Substitutions in a nanobody against an HMA domain

The surface this nanobody covers is mostly one helical face of its target, an HMA domain-containing protein from Actinomycetota. Leucine and methionine side chains lie in the middle of that face, with a serine and a pair of cysteines toward one end, acidic residues toward the other, and a tyrosine-bearing loop alongside.

Target sequence: MADLVTTRFTTTGMHCGSCSMLIQMSLEDIEGVESVLADNATGLTEVVYDPDLTNPGAIVHEIVKVGYGAEVAD

Starting nanobody: QVKLQQSGGGLVQPGGSLRLSCAASESISNFALAGWYRQAPGNQRELVATILDTGRTRYADSVKGRFTISRDNAKNTVYLQMNNLEPGDTAVYYCNLLVKHEGHPPEDYWGQGTQVTVSS

This is the structural model for those sequences.
């Protein structure tokens, strides 16, 4: 059974609901990502994923690729 | 500056169909996401359907199986096909485009709104 990890990211430039949807749908396409919640009101993106298949660096890379800033939230 | 022109709304009986159109003034080959939102009186604007530049779609649970979002890049137009309409679908429908720019956050553009009324 896969042990899932939840990691939260600070996302910058996410100003609207369509921005959060783009991030969510793009991250959901990553192999190993189970769920994504991007909240444009707070700027936080929460990702639940299988650490055997993906990692925070790959997730940050995808967020940056679609045009936003991202870093792991403490 | 991208301008969006909506059309295709109106009054329809329950069980009927409408097709909404959202024509862009510039090529839509650059957009990352297109979406349709709706707002009924007294409610917040809610997401109805989205389509990515890859062709992947997502729908609100309330419209799955009844609504279809599509795009025609040659006509710079995004569509919402609405079938088996219900009174609860009555709202102003807004199209939205999210346009990519290298090195910058995508910019969003909104249509003017189209009234859809489902009434017996």
């Amino acid at each position: 059974m896969a042990d899932l990890v939840t990691t939260r990211f600070t996302t910058t430039g996410m100003h609207c609901g369509s921005c959060s949807m783009l991030i969510q749908m793009s991250l959901e396409d990553i192999e190993g990502v189970e769920s994504v919640l991007a909240d444009n009101a707070t700027g936080l993106t929460e990702v639940v994923y299988d650490p055997d298949l993906t990692n925070p660096g790959a997730i940050v890379h995808e967020i940056v690729k679609v045009g936003y800033g991202a870093e792991v939230a403490d | 500056q991208v301008k969006l022109q909506q059309s295709g709304g109106g009054l329809v009986q329950p069980g009927g169909s409408l097709r909404l159109s959202c024509a862009a003034s510039e090529s839509i080959s650059n957009f990352a996401l297109a979406g349709w939102y709706r707002q009924a009186p007294g409610n917040q604007r809610e997401l109805v359907a989205t389509i990515l530049d890859t062709g992947r779609t997502r729908y609100a649970d309330s419209v799955k199986g009844r609504f279809t979002i599509s795009r025609d890049n040659a006509k710079n137009t995004v569509y919402l096909q609405m079938n088996n309409l219900e009174p609860g679908d009555t709202a102003v429908y807004y199209c939205n485009l999210l346009v990519k720019h290298e090195g910058h956050p995508p910019e969003d553009y909104w249509g003017q709104g189209t009234q859809v009324t489902v009434s017996s």

Every structure and outcome here comes from computational prediction, and none from experiment. Positions are counted sequentially along each chain, not by an antibody numbering scheme. All substitutions are in the nanobody, and each mutant is built on and compared with the working design, the best one so far.

1. L to K at position 33, in CDR1, is predicted to be harmful. The leucine rests against target M21 and L22, while the lysine mutant cannot be placed on the target with any confidence. A likely reason is that burying a charge against greasy side chains costs it water and offers no partner in return.

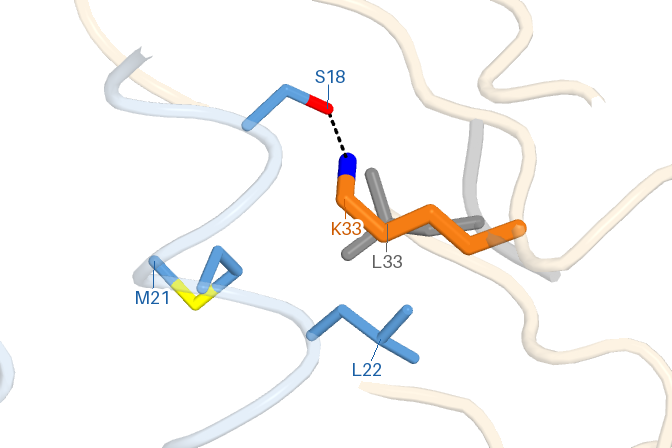
L to K at position 33 beside target S18, M21 and L22, with the old side chain in gray, the new one in orange and target residues in blue. Throughout, dashed lines are the polar contacts of just the one model drawn; the discussion ignores those that don't recur across predictions.

2. L to S at position 52 (CDR2) with L to F at position 98 (CDR3) is a predicted loss. The original leucines cover target M25 and target S18, C19 and L22, respectively, and the mutant has no reliable docked structure. Serine may leave the methionine uncovered, or phenylalanine may be too bulky, but the two effects cannot be separated.

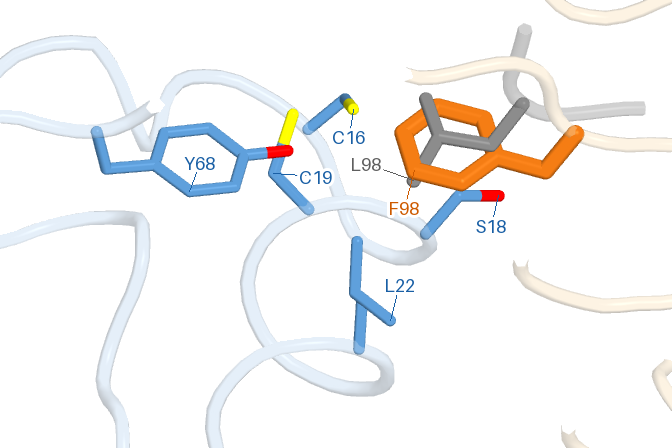
L to F at position 98, with target C16, S18, C19, L22 and Y68.

3. L to F at position 33 is predicted to be beneficial. The ring keeps the leucine's contacts with target M21 and L22 and also reaches S18. Nanobody T50 lets go of target M21, and nanobody D108 of target C16, but the broader hydrophobic side chain appears to be worth the trade. F33 enters the working design.

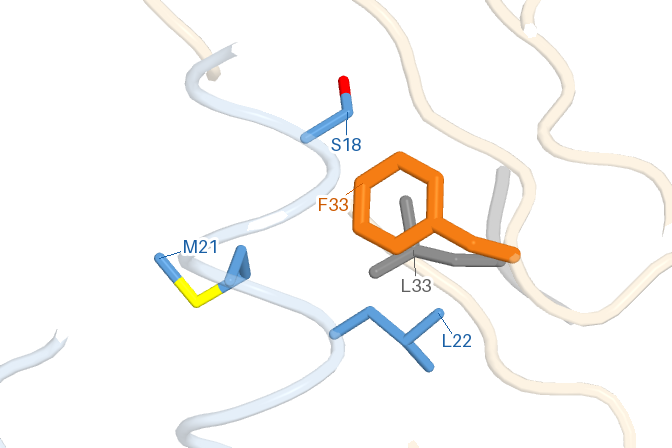
L to F at position 33, with target S18, M21 and L22.

4. With L to R at position 52 and L to G at position 98, computed binding goes down sharply. The leucines lie on the hydrophobic middle of the target helix, and without them no trustworthy complex emerges. Arginine brings a charge near target M25, and glycine removes the side chain facing target L22. Either could be responsible.

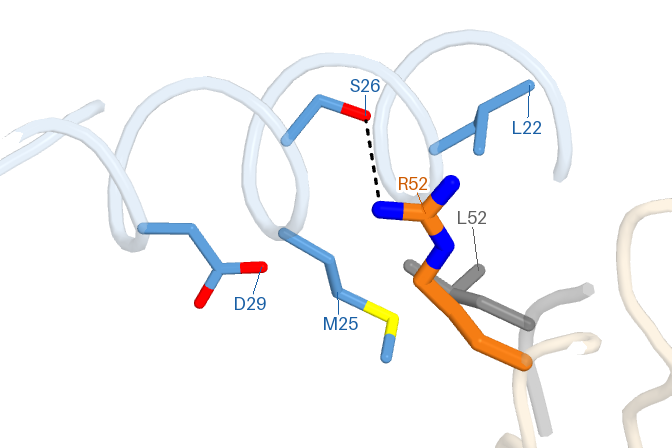
L to R at position 52, with target L22, M25, S26 and D29.

5. A to T at position 32, in CDR1, is predicted to be neutral. Alanine sits against target L22, which threonine only grazes. Nanobody K100 gains a hydrogen bond to the backbone of target K65, while nanobody L98 loses touch with target C19. These small shifts may cancel, and the working design keeps A32.

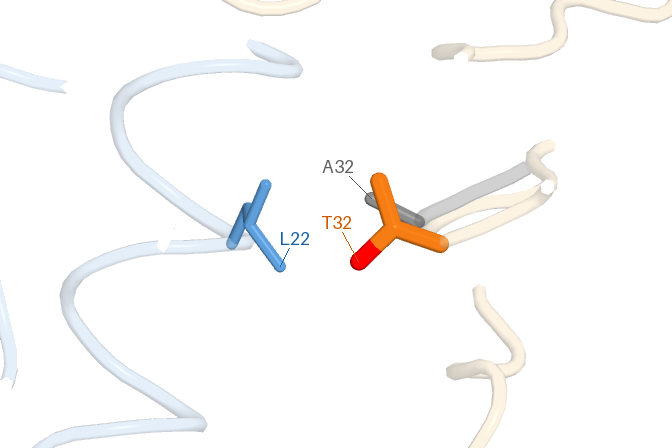
A to T at position 32, with target L22.

6. L to I at position 52 with D to E at position 108 (CDR3) is a predicted gain. Isoleucine keeps the contact with target M25 and adds L22, perhaps because branching closer to the backbone suits this spot. Glutamate, a carbon longer than aspartate, reaches target C16 where D108 has no lasting contact. Neither can take sole credit, and both are carried forward.

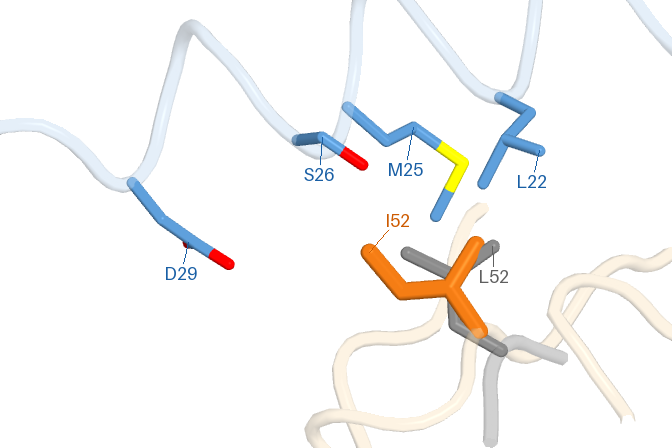
L to I at position 52, with target L22, M25, S26 and D29.

7. T to Y at position 50 (CDR2) with K to A at position 100 (CDR3) scores below the working design. Tyrosine extends the threonine's contact with target M25 to include M21, and alanine gives up the lysine's faint contact with target V66. Meanwhile, nanobody F33 loses target M21 and nanobody A32 loses target L22. The tyrosine may be crowding CDR1, though the missing lysine could also matter.

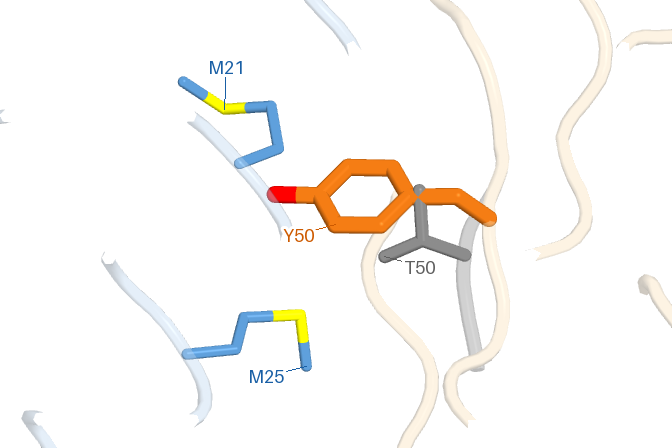
T to Y at position 50, with target M21 and M25.

8. L to I at position 98 is predicted to be deleterious. Isoleucine retains target S18 and L22 and even picks up C19, but nanobody P105 comes away from target Y68. The different branching may disturb how the rest of CDR3 lies. The same swap appears in the working design at position 52, so its effect probably depends on local shape.

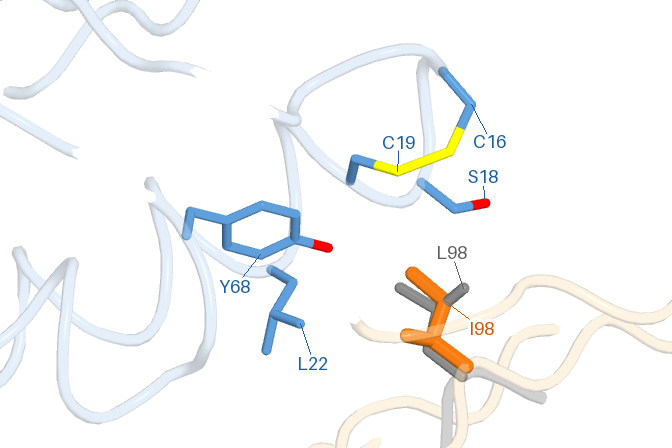
L to I at position 98, with target C16, S18, C19, L22 and Y68.

9. For A to L at position 32 with T to Y at position 50, the result is a predicted loss. Leucine touches target L22, as alanine does, and tyrosine again spans target M21 and M25. Nanobody R56 gains a hydrogen bond to the backbone of target M25, but nanobody F33 is once more parted from target M21. Seeing this in both Y50 mutants suggests that the rings compete for that methionine, although tyrosine is never tested alone.

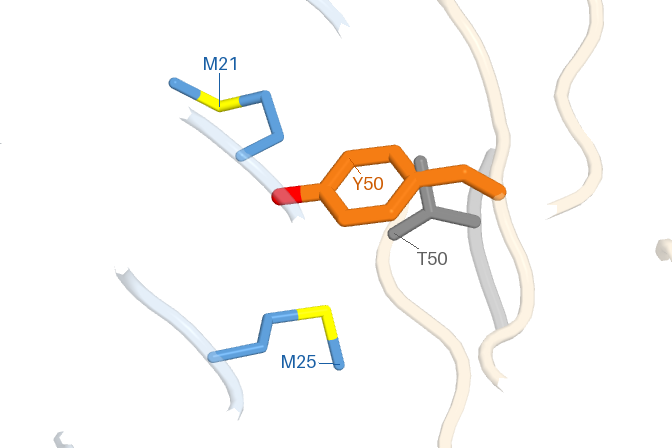
T to Y at position 50, with target M21 and M25.

10. F to S at position 33 is predicted to be harmful. Where the ring covers target S18, M21 and L22, serine merely brushes L22. New contacts from nanobody R56 to target E28 and from nanobody E108 to target S18 apparently cannot replace the lost hydrophobic burial.

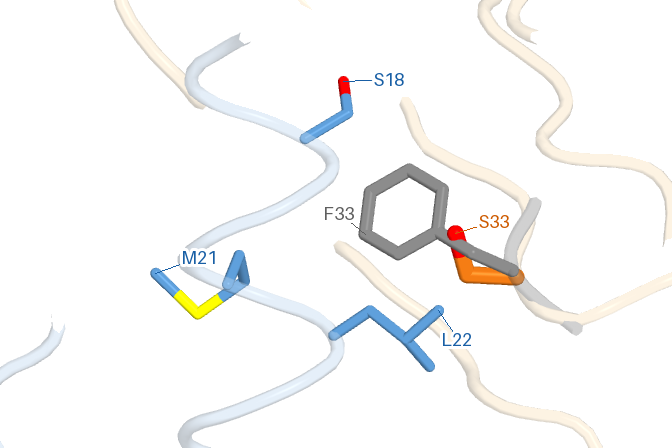
F to S at position 33, with target S18, M21 and L22.

11. I to Y at position 52 scores far below the working design. Tyrosine touches target L22 and M25 just as isoleucine does, but nanobody F33 loses target L22. A large ring may be getting in the way of F33, though the contact changes alone hardly explain so steep a drop.

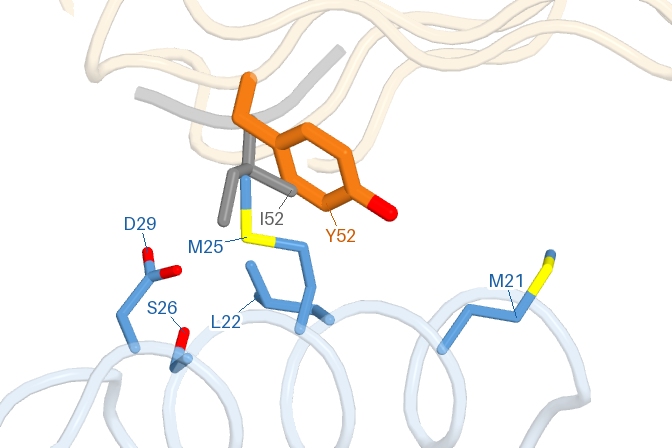
I to Y at position 52, with target M21, L22, M25, S26 and D29.

12. R to F at position 58 (CDR2) with N to G at position 96 (CDR3) gives a large predicted loss. Phenylalanine stays on target M25 and adds M21, but cannot keep the arginine's salt bridge to target E28. Glycine drops the asparagine's hydrogen bond to target S18, although nanobody E108 now bonds to that serine. Extra hydrophobic contact seems a poor exchange for these polar pairings, but which loss matters more is unclear.

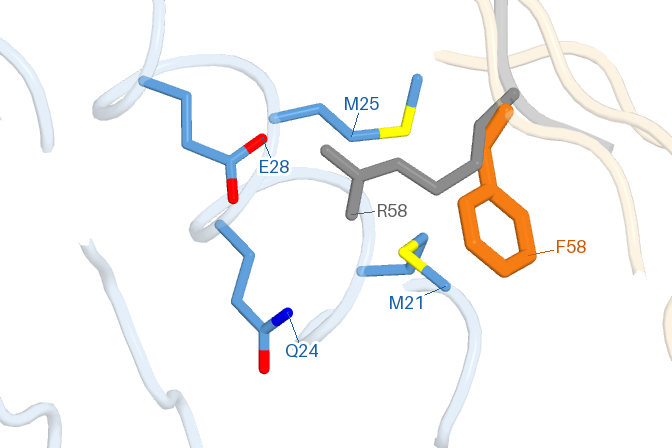
R to F at position 58, with target M21, Q24, M25 and E28.

13. S to D at position 29 with F to L at position 33, both in CDR1, makes computed binding go down. Nanobody position 29 has no persistent target contact as either residue. Leucine holds target M21 and L22 but falls short of S18, while nanobody R56 gains contact with target E28. Since this reverses mutant 3, the smaller side chain at 33 is the likelier cause, though the added charge may contribute.

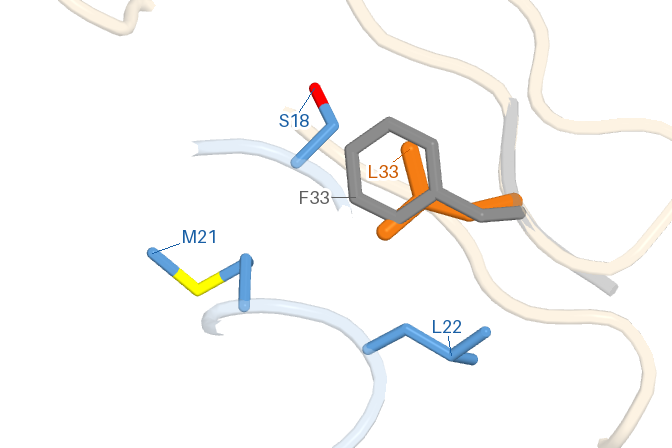
F to L at position 33, with target S18, M21 and L22.

14. R to H at position 56, in CDR2, is predicted to be harmless, with no clear gain. Arginine lies against target M25 and forms a salt bridge with target D29, whereas histidine only hydrogen-bonds to that aspartate. A polar partner for it may be enough to break even. The working design retains R56.

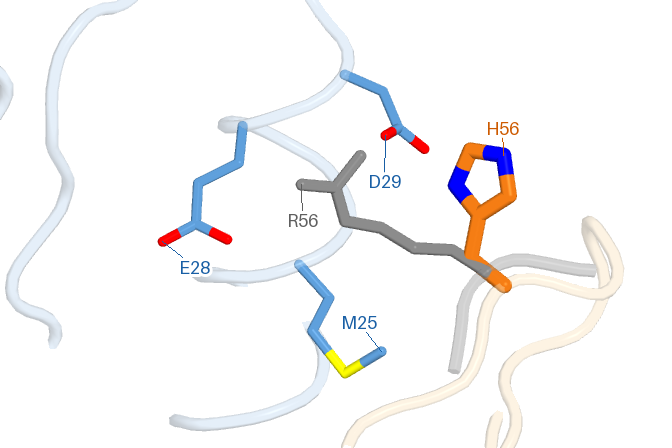
R to H at position 56, with target M25, E28 and D29.

15. R to K at position 56 with P to F at position 105 (CDR3) is predicted to be helpful. Lysine keeps the contact with target M25 and the salt bridge to target D29, and adds a salt bridge to E28 and a hydrogen bond to the M25 backbone. Its compact charged tip may fit between the acids more easily than arginine's. Proline touches only target Y68, while phenylalanine also spreads over T12 and G13. The credit cannot be divided, and both join the working design.

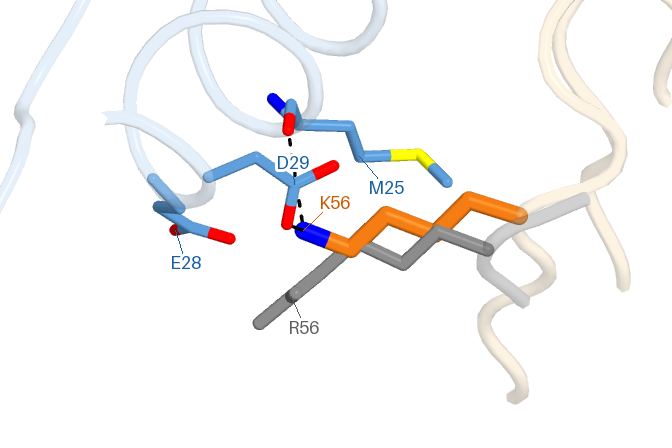
R to K at position 56, with target M25, E28 and D29.

16. F to L at position 33 with K to R at position 56 is predicted to be strongly deleterious. Leucine again misses target S18. Arginine keeps the salt bridge to target D29 but loses the one to E28 and the hydrogen bond to the M25 backbone. Nanobody E108 gains a hydrogen bond to target S18, apparently to little effect. The result fits a role for K56, but L33 is already known to be unfavorable, so it does not prove one.

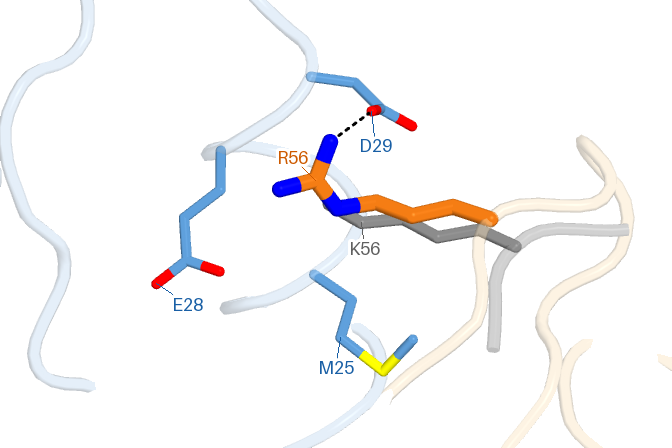
K to R at position 56, with target M25, E28 and D29.

The best design overall is mutant 15, which carries F33, I52, K56, F105 and E108. It scores far above the starting nanobody, and its interface is predicted with confidence.

Final nanobody: QVKLQQSGGGLVQPGGSLRLSCAASESISNFAFAGWYRQAPGNQRELVATIIDTGKTRYADSVKGRFTISRDNAKNTVYLQMNNLEPGDTAVYYCNLLVKHEGHFPEEYWGQGTQVTVSS

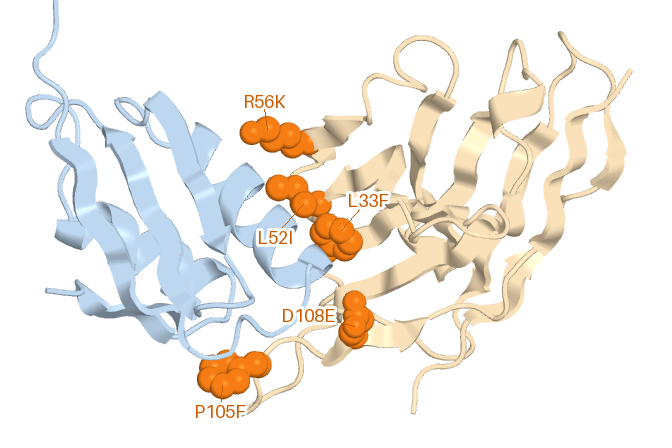
The final complex, with the target in pale blue, the nanobody in pale orange and the side chains that differ from the start as orange spheres.

The predictions favor a fitted hydrophobic cover for target M21, L22 and M25. On the nanobody, that means phenylalanine at 33, which has the clearest support, a mid-sized aliphatic residue such as isoleucine at 52, and leucine at 98. L47 and a small T50 complete the patch.

Around it, the favored design sets nanobody K56 and R58 against target E28 and D29, and offers target S18 hydrogen bonds from nanobody Y37 and N96. In CDR3, F105 and P106 lie around target Y68, E108 meets target C16, and K100 bonds to the backbone of target K65 and V66. These assignments are less certain, since most of the positions are changed only in pairs or not at all.

The predictions argue against a charged or small polar residue at nanobody position 33, tyrosine at 52 and probably at 50, isoleucine at 98, and giving up R58 and N96 together. They favor side chains that add contact with the target without pushing their neighbors off it.